User: The target is a DinB superfamily protein from Planctomycetota, and the binder is a 65-residue minibinder. I have both sequences.
Target: MQFQTDYPGAVAAFKGEACFTLDYSRDRLLHCLKQLDAEQIWQRPHPAMNAVGNIVLHVSGNLRQWITVGCDPMESMPDDRDRPAEFAAARDNPVASTPTELADHLRVAVDDAKDIIESLNKDNLLEPRNIQGFDVTGMGAVWHSVSHLEGHAQETIFATRLLLGDAYRFKDQY
Starting binder: MKFSFYGLLFSMAFSLTNSGVSDREALEFMDYAIENSKDYKDMNEGEIIELLEKFFKEFLELKKE

The predicted pose of the binder on its target:
């Protein structure tokens, strides 16, 4: 039984592990979303915290800005991120989004980011870029967004556990 | 979580760039580690970490030339 994929070199390994980590983090958020109902995804567990729905919009916006648009070798898409709107959702206006709709939104964001990562060559990875006002390389942008999703996956688990208490079901059993 | 040679190499390369190693040099290190890796599939996480540390020290010595 194979426990890992062998890669022929650094570029392939970087891209493969980035995509694997995005899938892993996505699945952790999806596990939270399937346990929450349409009202719970917009509840703040504490007044200083974001609702899970806001976190999903936020990570999806980051993936698009930093990878899908920011690393696109063709530079064919505008940086149209509306970061304030990610946090304003459900706060200022009613939001109809369900856990399923947010899950689908996240899946699309991850799939689109993975498509761009898979398109990158070594020159693209080392190419200077300016994203969100930061001077990075394509490689740095990918690492930024992968790390960002991973951190927010943990935040979402914490928020979901605060909302559900003993009802929260872990993905793996002991 | 997956405790694999490639996963740990990816994480180490990221840490190196956060410590000031250039992205180009981090990729060169990753190539060195991949080229020189063998028998890692039977190693536990600690053994892989020690192996990667050894590879980085070797890589640094090569760069001095």
């Amino acid at each position: 039984m194979q426990f890992q994929t062998d890669y022929p070199g650094a570029v392939a390994a970087f891209k493969g592990e980035a995509c694997f980590t995005l899938d892993y983090s996505r699945d952790r958020l999806l596990h939270c979303l399937k346990q929450l109902d349409a009202e719970q995804i917009w509840q703040r567990p504490h007044p200083a915290m974001n609702a899970v729905g806001n976190i999903v919009l936020h990570v999806s916006g980051n993936l698009r800005q930093w990878i899908t648009v920011g690393c696109d070798p063709m530079e064919s898409m505008p940086d149209d991120r509306d970061r304030p709107a990610e946090f304003a959702a459900a706060r200022d206006n009613p939001v109809a989004s369900t856990p399923t709709e947010l899950a689908d939104h996240l899946r699309v964001a991850v799939d689109d980011a993975k498509d761009i990562i898979e398109s990158l060559n070594k020159d693209n990875l080392l190419e200077p870029r300016n994203i969100q006002g930061f001077d990075v390389t394509g490689m740095g942008a990918v690492w930024h967004s992968v790390s960002h999703l991973e951190g927010h996956a943990q935040e979402t688990i914490f928020a979901t556990r605060l909302l559900l208490g003993d009802a929260y079901r872990f993905k793996d059993q002991y | 979580m997956k405790f694999s040679f490639y996963g740990l190499l990816f994480s180490m390369a990221f840490s190196l760039t956060n410590s000031g190693v250039s992205d180009r040099e981090a990729l060169e290190f990753m190539d060195y580690a991949i080229e020189n890796s063998k028998d890692y599939k039977d190693m536990n996480e600690g053994e892989i970490i020690e192996l990667l540390e050894k590879f980085f020290k070797e890589f640094l010595e090569l760069k001095k030339e």
Where on the target does the binder sit?

Model: It sits on a surface built from the target's N-terminal loop (M1 to G9), the helix that follows (including A10, F14, E17, A18 and F20), and later helical residues such as K122, L126, M139, W143 and S147, with T137 alongside. Binder helix 1 lays Y6, F10, A13, F14 and T17 along this site. F10 touches the target's F14, E17, A18 and W143, while Y6 reaches its loop. Helix 2 adds D23, L27, M30, D31 and I34, and Y40 and K41 in the loop beyond it meet the target's Q4 and D6. The structures and the binding outcomes here are all computed; nothing has been measured.

User: Start with A13S/S19Q/Y40P: helix 1 positions 13 and 19, plus loop position 40. Is this variant worse at binding the target than the starting design?

Model: Yes, it is predicted to be worse, so the starting design stays. A13 touched the target's W143, and S13 has no steady contact. Y40 packed on the target's Q4 and hydrogen-bonded to its D6; P40 does neither. Position 19 touches nothing before or after. Proline lacks tyrosine's ring and hydroxyl, which probably matters, but the three edits came together and the loss can't be assigned to one.

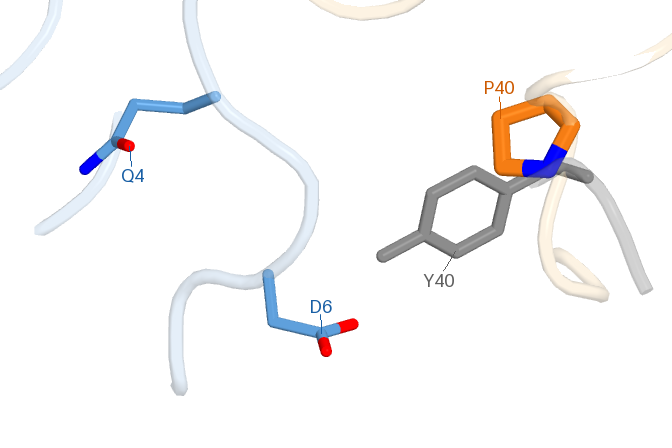
Close-up of Y40P in the binder, with the target's Q4 and D6; the old side chain is gray, the new one orange and the target's residues blue. Only one of the repeated predictions is pictured each time, with dashes for its possible hydrogen bonds; the discussion ignores those that don't recur across predictions.

User: Next is D23R, at the start of helix 2. We are trying to decide which designs to keep, so should this variant bind the target worse than the best design so far?

Model: Yes, far worse by prediction, and it is not kept. D23 hydrogen-bonds to the target's T137 and packs against it. With R23 the model settles on no reliable placement, so there are no new contacts to read. A likely reason is that a long, positive side chain cannot stand in for a short, negative one beside T137.

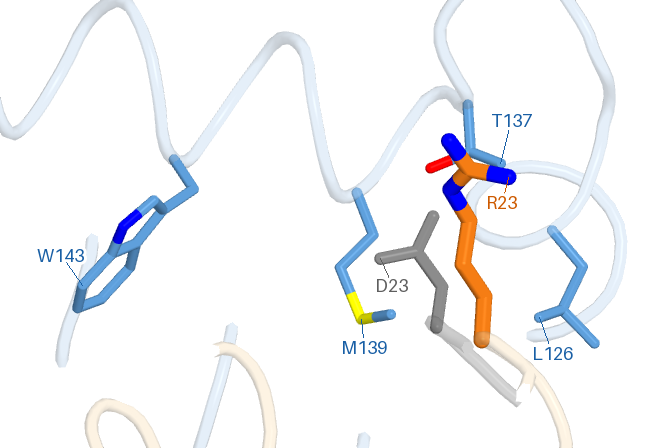
Close-up of D23R in the binder, with the target's L126, T137, M139 and W143.

User: Now F14H, in the middle of helix 1. If you can, please tell me: does the binder become less sticky toward the target?

Model: No, it is predicted to become stickier, and this variant becomes the best design so far. The binder's F14 packed on the target's W143 and S147. H14 keeps W143 but gives up S147, so the gain doesn't come from more contact. Perhaps a smaller, more polar aromatic ring suits this spot beside W143 better, though the contacts alone don't prove it.

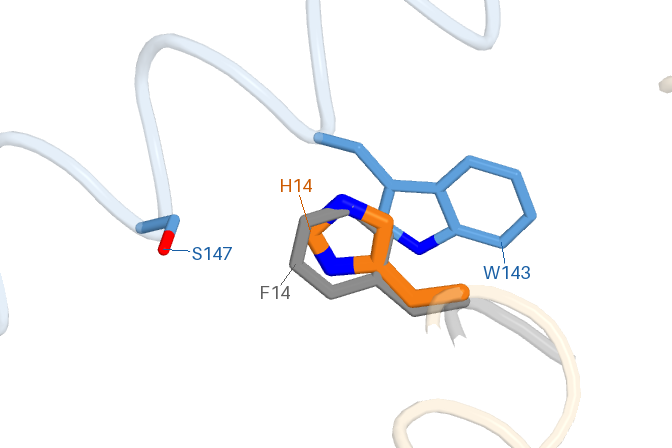
Close-up of F14H in the binder, with the target's W143 and S147.

User: From that design, take Y6H/G7N/H14W, all in helix 1. Any binding benefit?

Model: None. It's a liability, with far worse predicted binding, so the H14 design carries on. Y6 had touched the target's Q4, D6, Y7, A13 and E17 and hydrogen-bonded to the backbone of its Y7. H6 keeps only Y7 and E17, with a hydrogen bond to the backbone of T5. N7 gains a hydrogen bond to E17, and W14 touches both W143 and S147. The shrunken contact at position 6 is a plausible cause, but the variant doesn't separate the three edits.

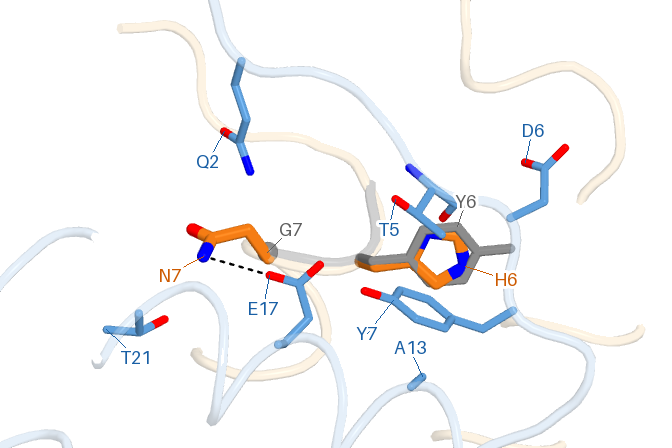
Close-up of Y6H and G7N in the binder, with the target's Q2, T5, D6, Y7, A13, E17 and T21.

User: What about F10R, one helical turn after Y6? Could you say whether the binder is expected to attach to the target better than before?

Model: No, it is predicted to attach much less well, and the edit is dropped. F10 packs on the target's F14, E17, A18 and W143. R10 still touches E17 and W143 but loses F14 and A18, and the binder's A13 and T17 lose W143 too. The probable reason is that a charged side chain is a poor replacement for a greasy aromatic one in a largely nonpolar pocket, even with the acidic E17 close by.

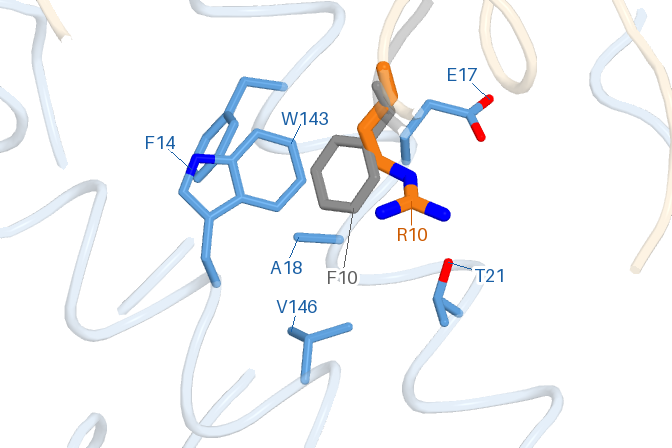
Close-up of F10R in the binder, with the target's F14, E17, A18, T21, W143 and V146.

User: K2S is in the loop before helix 1. Is the variant worse at binding the target than the best design so far?

Model: No, it is predicted to be equivalent, so the best design so far is unchanged. In that design K2 forms a salt bridge with the target's E17 and packs on its F20. S2 hydrogen-bonds to E17 and still touches F20. Keeping a polar link to E17 may be why the loss of charge costs nothing visible.

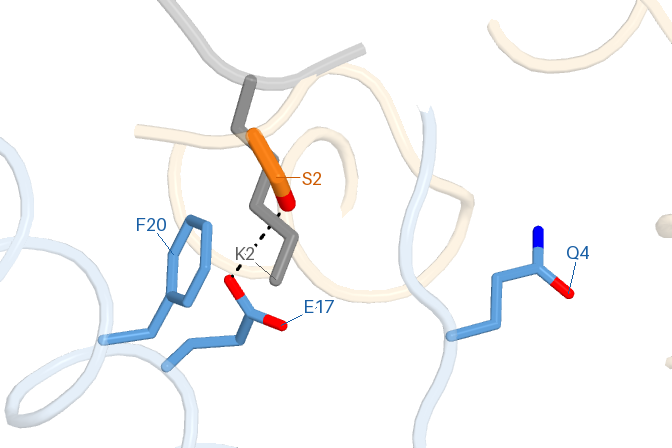
Close-up of K2S in the binder, with the target's Q4, E17 and F20.

User: Then Y6S/H14D/A26M, two edits in helix 1 and one in helix 2. For deciding what to keep, should this variant bind worse than the best design so far?

Model: Yes, far worse than the reference by prediction, and it is set aside. S6 touches only the target's E17, losing the rest of Y6's contacts and its hydrogen bond to the backbone of Y7. D14 still meets W143, and M26 picks up M139. Serine is simply too small to fill tyrosine's place, which probably hurts, but the edits at 14 and 26 may contribute as well.

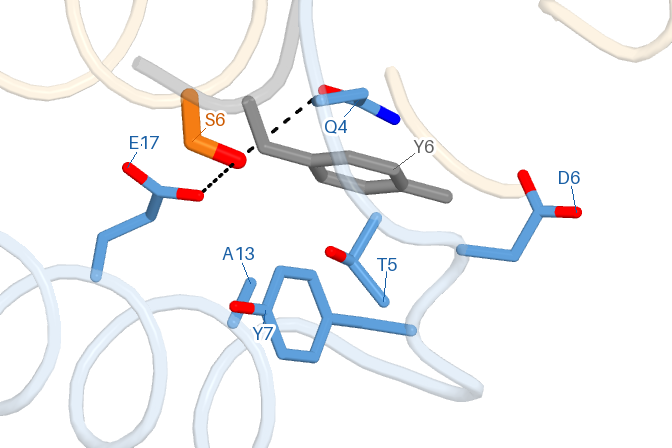
Close-up of Y6S in the binder, with the target's Q4, T5, D6, Y7, A13 and E17.

User: D42G is in the loop after helix 2. Does the binder become less sticky toward the target?

Model: No, equally sticky by prediction, and the edit is not carried forward. Neither D42 nor G42 has a steady target contact. The binder's L27 loses its touch on K122, with no visible effect on the outcome. Removing a charge that meets nothing would be expected to matter little.

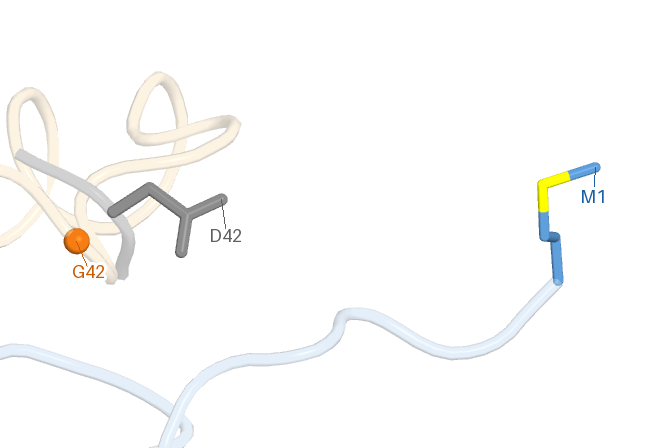
Close-up of D42G in the binder, with the target's M1.

User: And its neighbor, M43L? Any binding benefit?

Model: No benefit, no harm is predicted, so the best design so far stands. Residue 43 touches nothing on the target as either methionine or leucine, two nonpolar side chains of similar size. In the model, Y40 and K41 lose their links to the target's D6, yet the prediction doesn't move, which suggests those links aren't decisive.

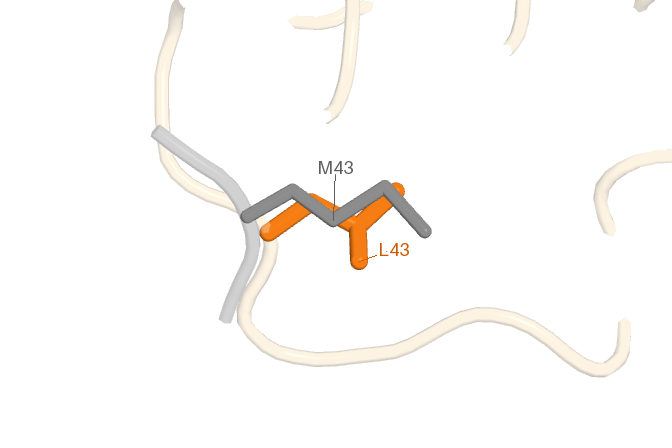
Close-up of M43L in the binder, with no target residue near enough to be drawn.

User: Back to helix 1 for F10V. Does the binder attach to the target better than before?

Model: No, it is predicted to attach less well, and F10 is retained. V10 still reaches the target's F14, E17 and W143 and adds A13, but it loses A18. Around it, the binder's Y6 loses A13 and E17, and the binder's A13 loses W143. Valine is nonpolar but smaller and has no ring, so it probably fills this pocket less fully than phenylalanine.

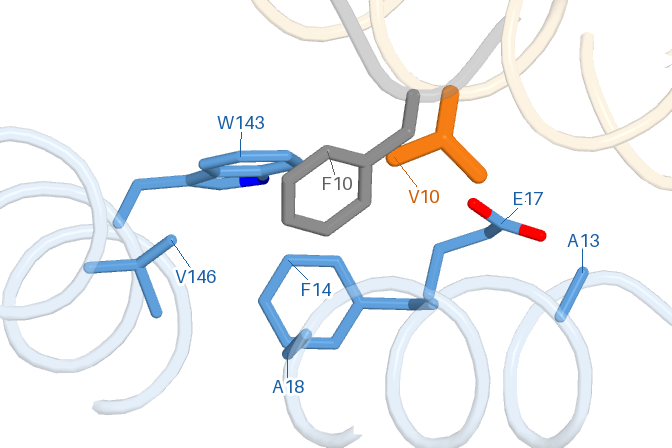
Close-up of F10V in the binder, with the target's A13, F14, E17, A18, W143 and V146.

User: D23L returns to the start of helix 2. Is it worse at binding the target than the best design so far?

Model: Yes, it is far worse in the prediction, and D23 stays. L23 packs on the target's L126, T137 and M139, more residues than D23 touched, but it cannot make the hydrogen bond to T137. The binder's F10 also loses A18 and W143. Taken with D23R, this suggests that the polar link to T137 counts for more here than extra greasy contact.

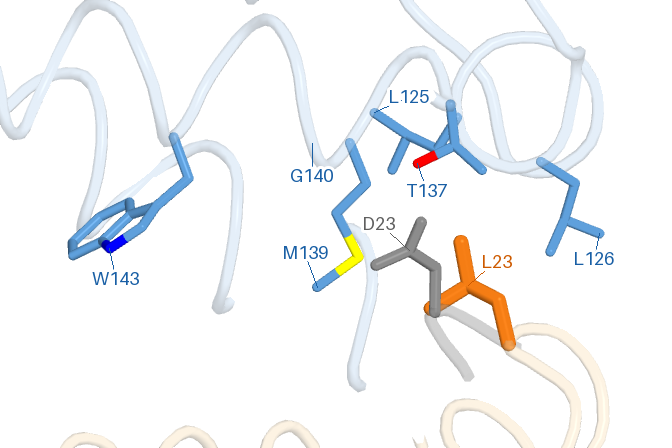
Close-up of D23L in the binder, with the target's L125, L126, T137, M139, G140 and W143.

User: F3K/G7Q/T17H places three edits along helix 1. Should this variant bind the target worse than the best design so far?

Model: No, it should bind better by prediction, and it becomes the best design so far. K3, like F3, has no steady contact. Q7 packs on the target's F20, where G7 hardly met the target at all. H17 keeps the contact with W143 that T17 had. Glycine has no side chain to offer, so Q7 may help, but the gain belongs to the three edits jointly.

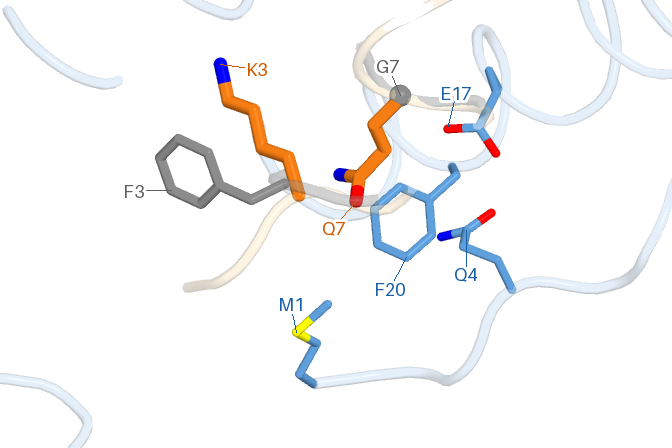
Close-up of G7Q and F3K in the binder, with the target's M1, Q4, E17 and F20.

User: On that design, try I34K, near the end of helix 2. Does the binder become less sticky toward the target?

Model: Yes, much less sticky by prediction, so I34 remains. I34 packs on the target's G9. K34 instead forms a salt bridge with D6 and hydrogen-bonds to the backbone of Y7, while the binder's Y6 switches its own hydrogen bond from that backbone to D6 and M30 loses A10. The new polar contacts look favorable on paper, so the contacts don't explain the size of the drop. Swapping a nonpolar side chain for a charged one may carry a cost they don't show.

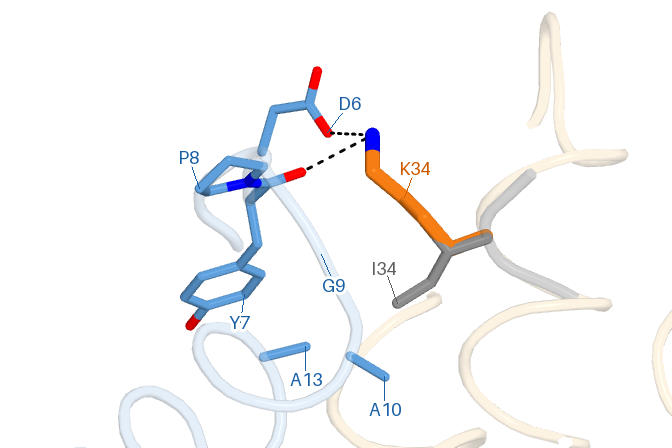
Close-up of I34K in the binder, with the target's D6, Y7, P8, G9, A10 and A13.

User: M1R, at the binder's first residue: any binding benefit?

Model: No benefit and no harm, according to the prediction; the best design so far keeps M1. M1 packs on the target's Y24, while R1 only grazes F20. The contact with Y24 seems to contribute little.

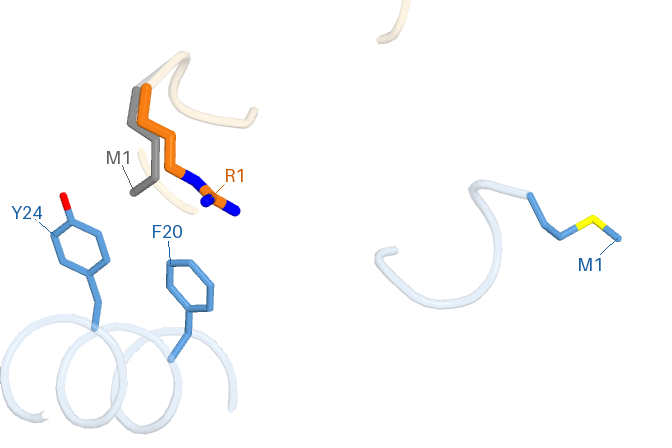
Close-up of M1R in the binder, with the target's M1, F20 and Y24.

User: Now Q7Y, revisiting helix 1 position 7. Does the binder attach to the target better than before?

Model: Yes, it is predicted to attach better, and this is now the best design so far. Y7 itself makes only light contact with the target's E17, T21 and E150, giving up Q7's packing on F20. The clearer change is next door: the binder's K3 now forms a salt bridge with E17 and packs on F20. That pairing of opposite charges may account for the gain, even though Y40 loses its hydrogen bond to D6.

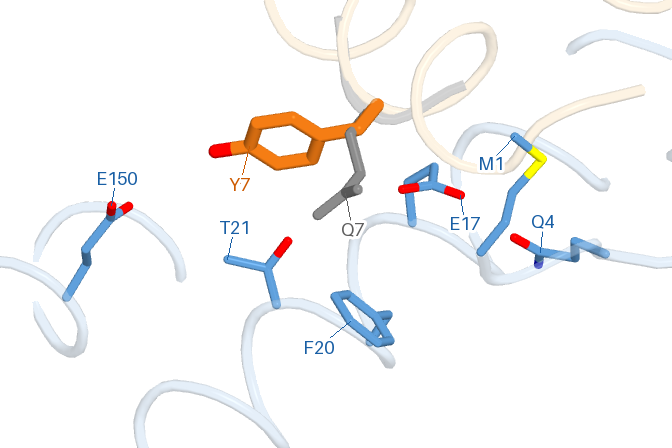
Close-up of Q7Y in the binder, with the target's M1, Q4, E17, F20, T21 and E150.

User: D42E goes back to the loop after helix 2. Is this variant worse at binding the target than the best design so far?

Model: Yes, it is predicted to be worse, and D42 stays. Neither acid touches the target at position 42. Elsewhere, K3 loses its salt bridge with the target's E17 and its packing on F20, while Y40 and K41 regain their links to D6. The lost K3 contacts fit the decline, but how a distant, like-charged edit would cause them is unclear.

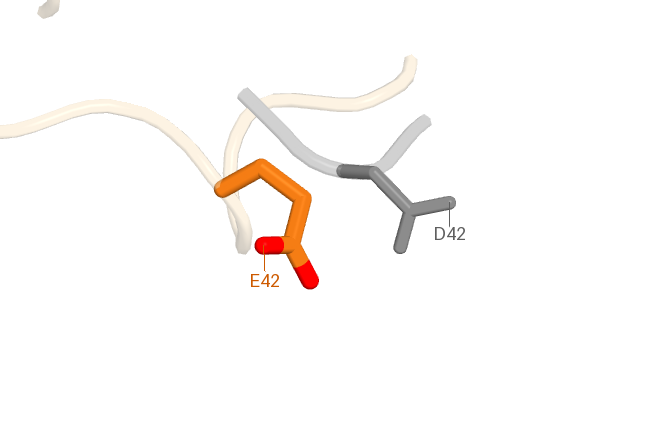
Close-up of D42E in the binder, with no target residue near enough to be drawn.

User: Which design comes out on top, and what does it teach about this target?

Model: The Q7Y variant is the overall best. It differs from the start by F3K/G7Y/F14H/T17H and is predicted to bind far better.
Final binder: MKKSFYYLLFSMAHSLHNSGVSDREALEFMDYAIENSKDYKDMNEGEIIELLEKFFKEFLELKKE

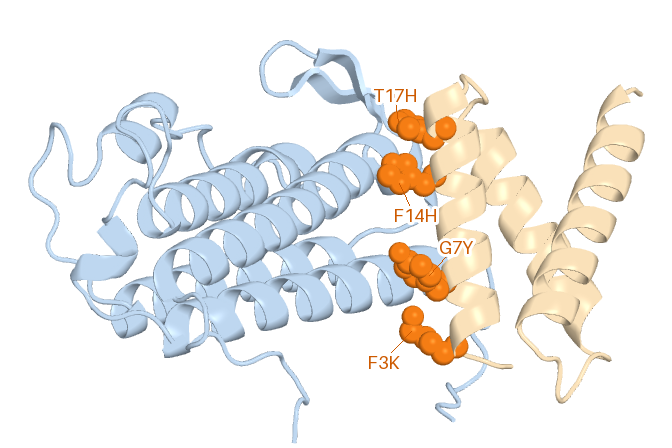
The whole final complex, target pale blue and binder pale orange, with the side chains that differ from the start as orange spheres.

The predictions favor a binder that keeps two anchors. Position 10 wants a large aromatic side chain against the target's F14, A18 and W143: valine is worse there and arginine far worse. Position 23 wants an acid that can hydrogen-bond to T137; both arginine and leucine are far worse.

Position 34 favors nonpolar isoleucine by G9 over lysine. Position 14 favors histidine over phenylalanine beside W143; tryptophan and aspartate appeared there only in poor combinations that also changed Y6. Those same combinations make tyrosine at position 6 look worth keeping, without proving it.

Near E17, a lysine at position 3 looks useful once tyrosine is at position 7, and histidine at 17 is compatible with the gains, though never tested alone. Positions 1, 2 and 43 tolerate the swaps tried. Position 42 accepts glycine but not glutamate, though these were tested in different designs. Above all, avoid putting a charge in place of F10 or I34, and avoid giving up the acid at 23 for more greasy contact.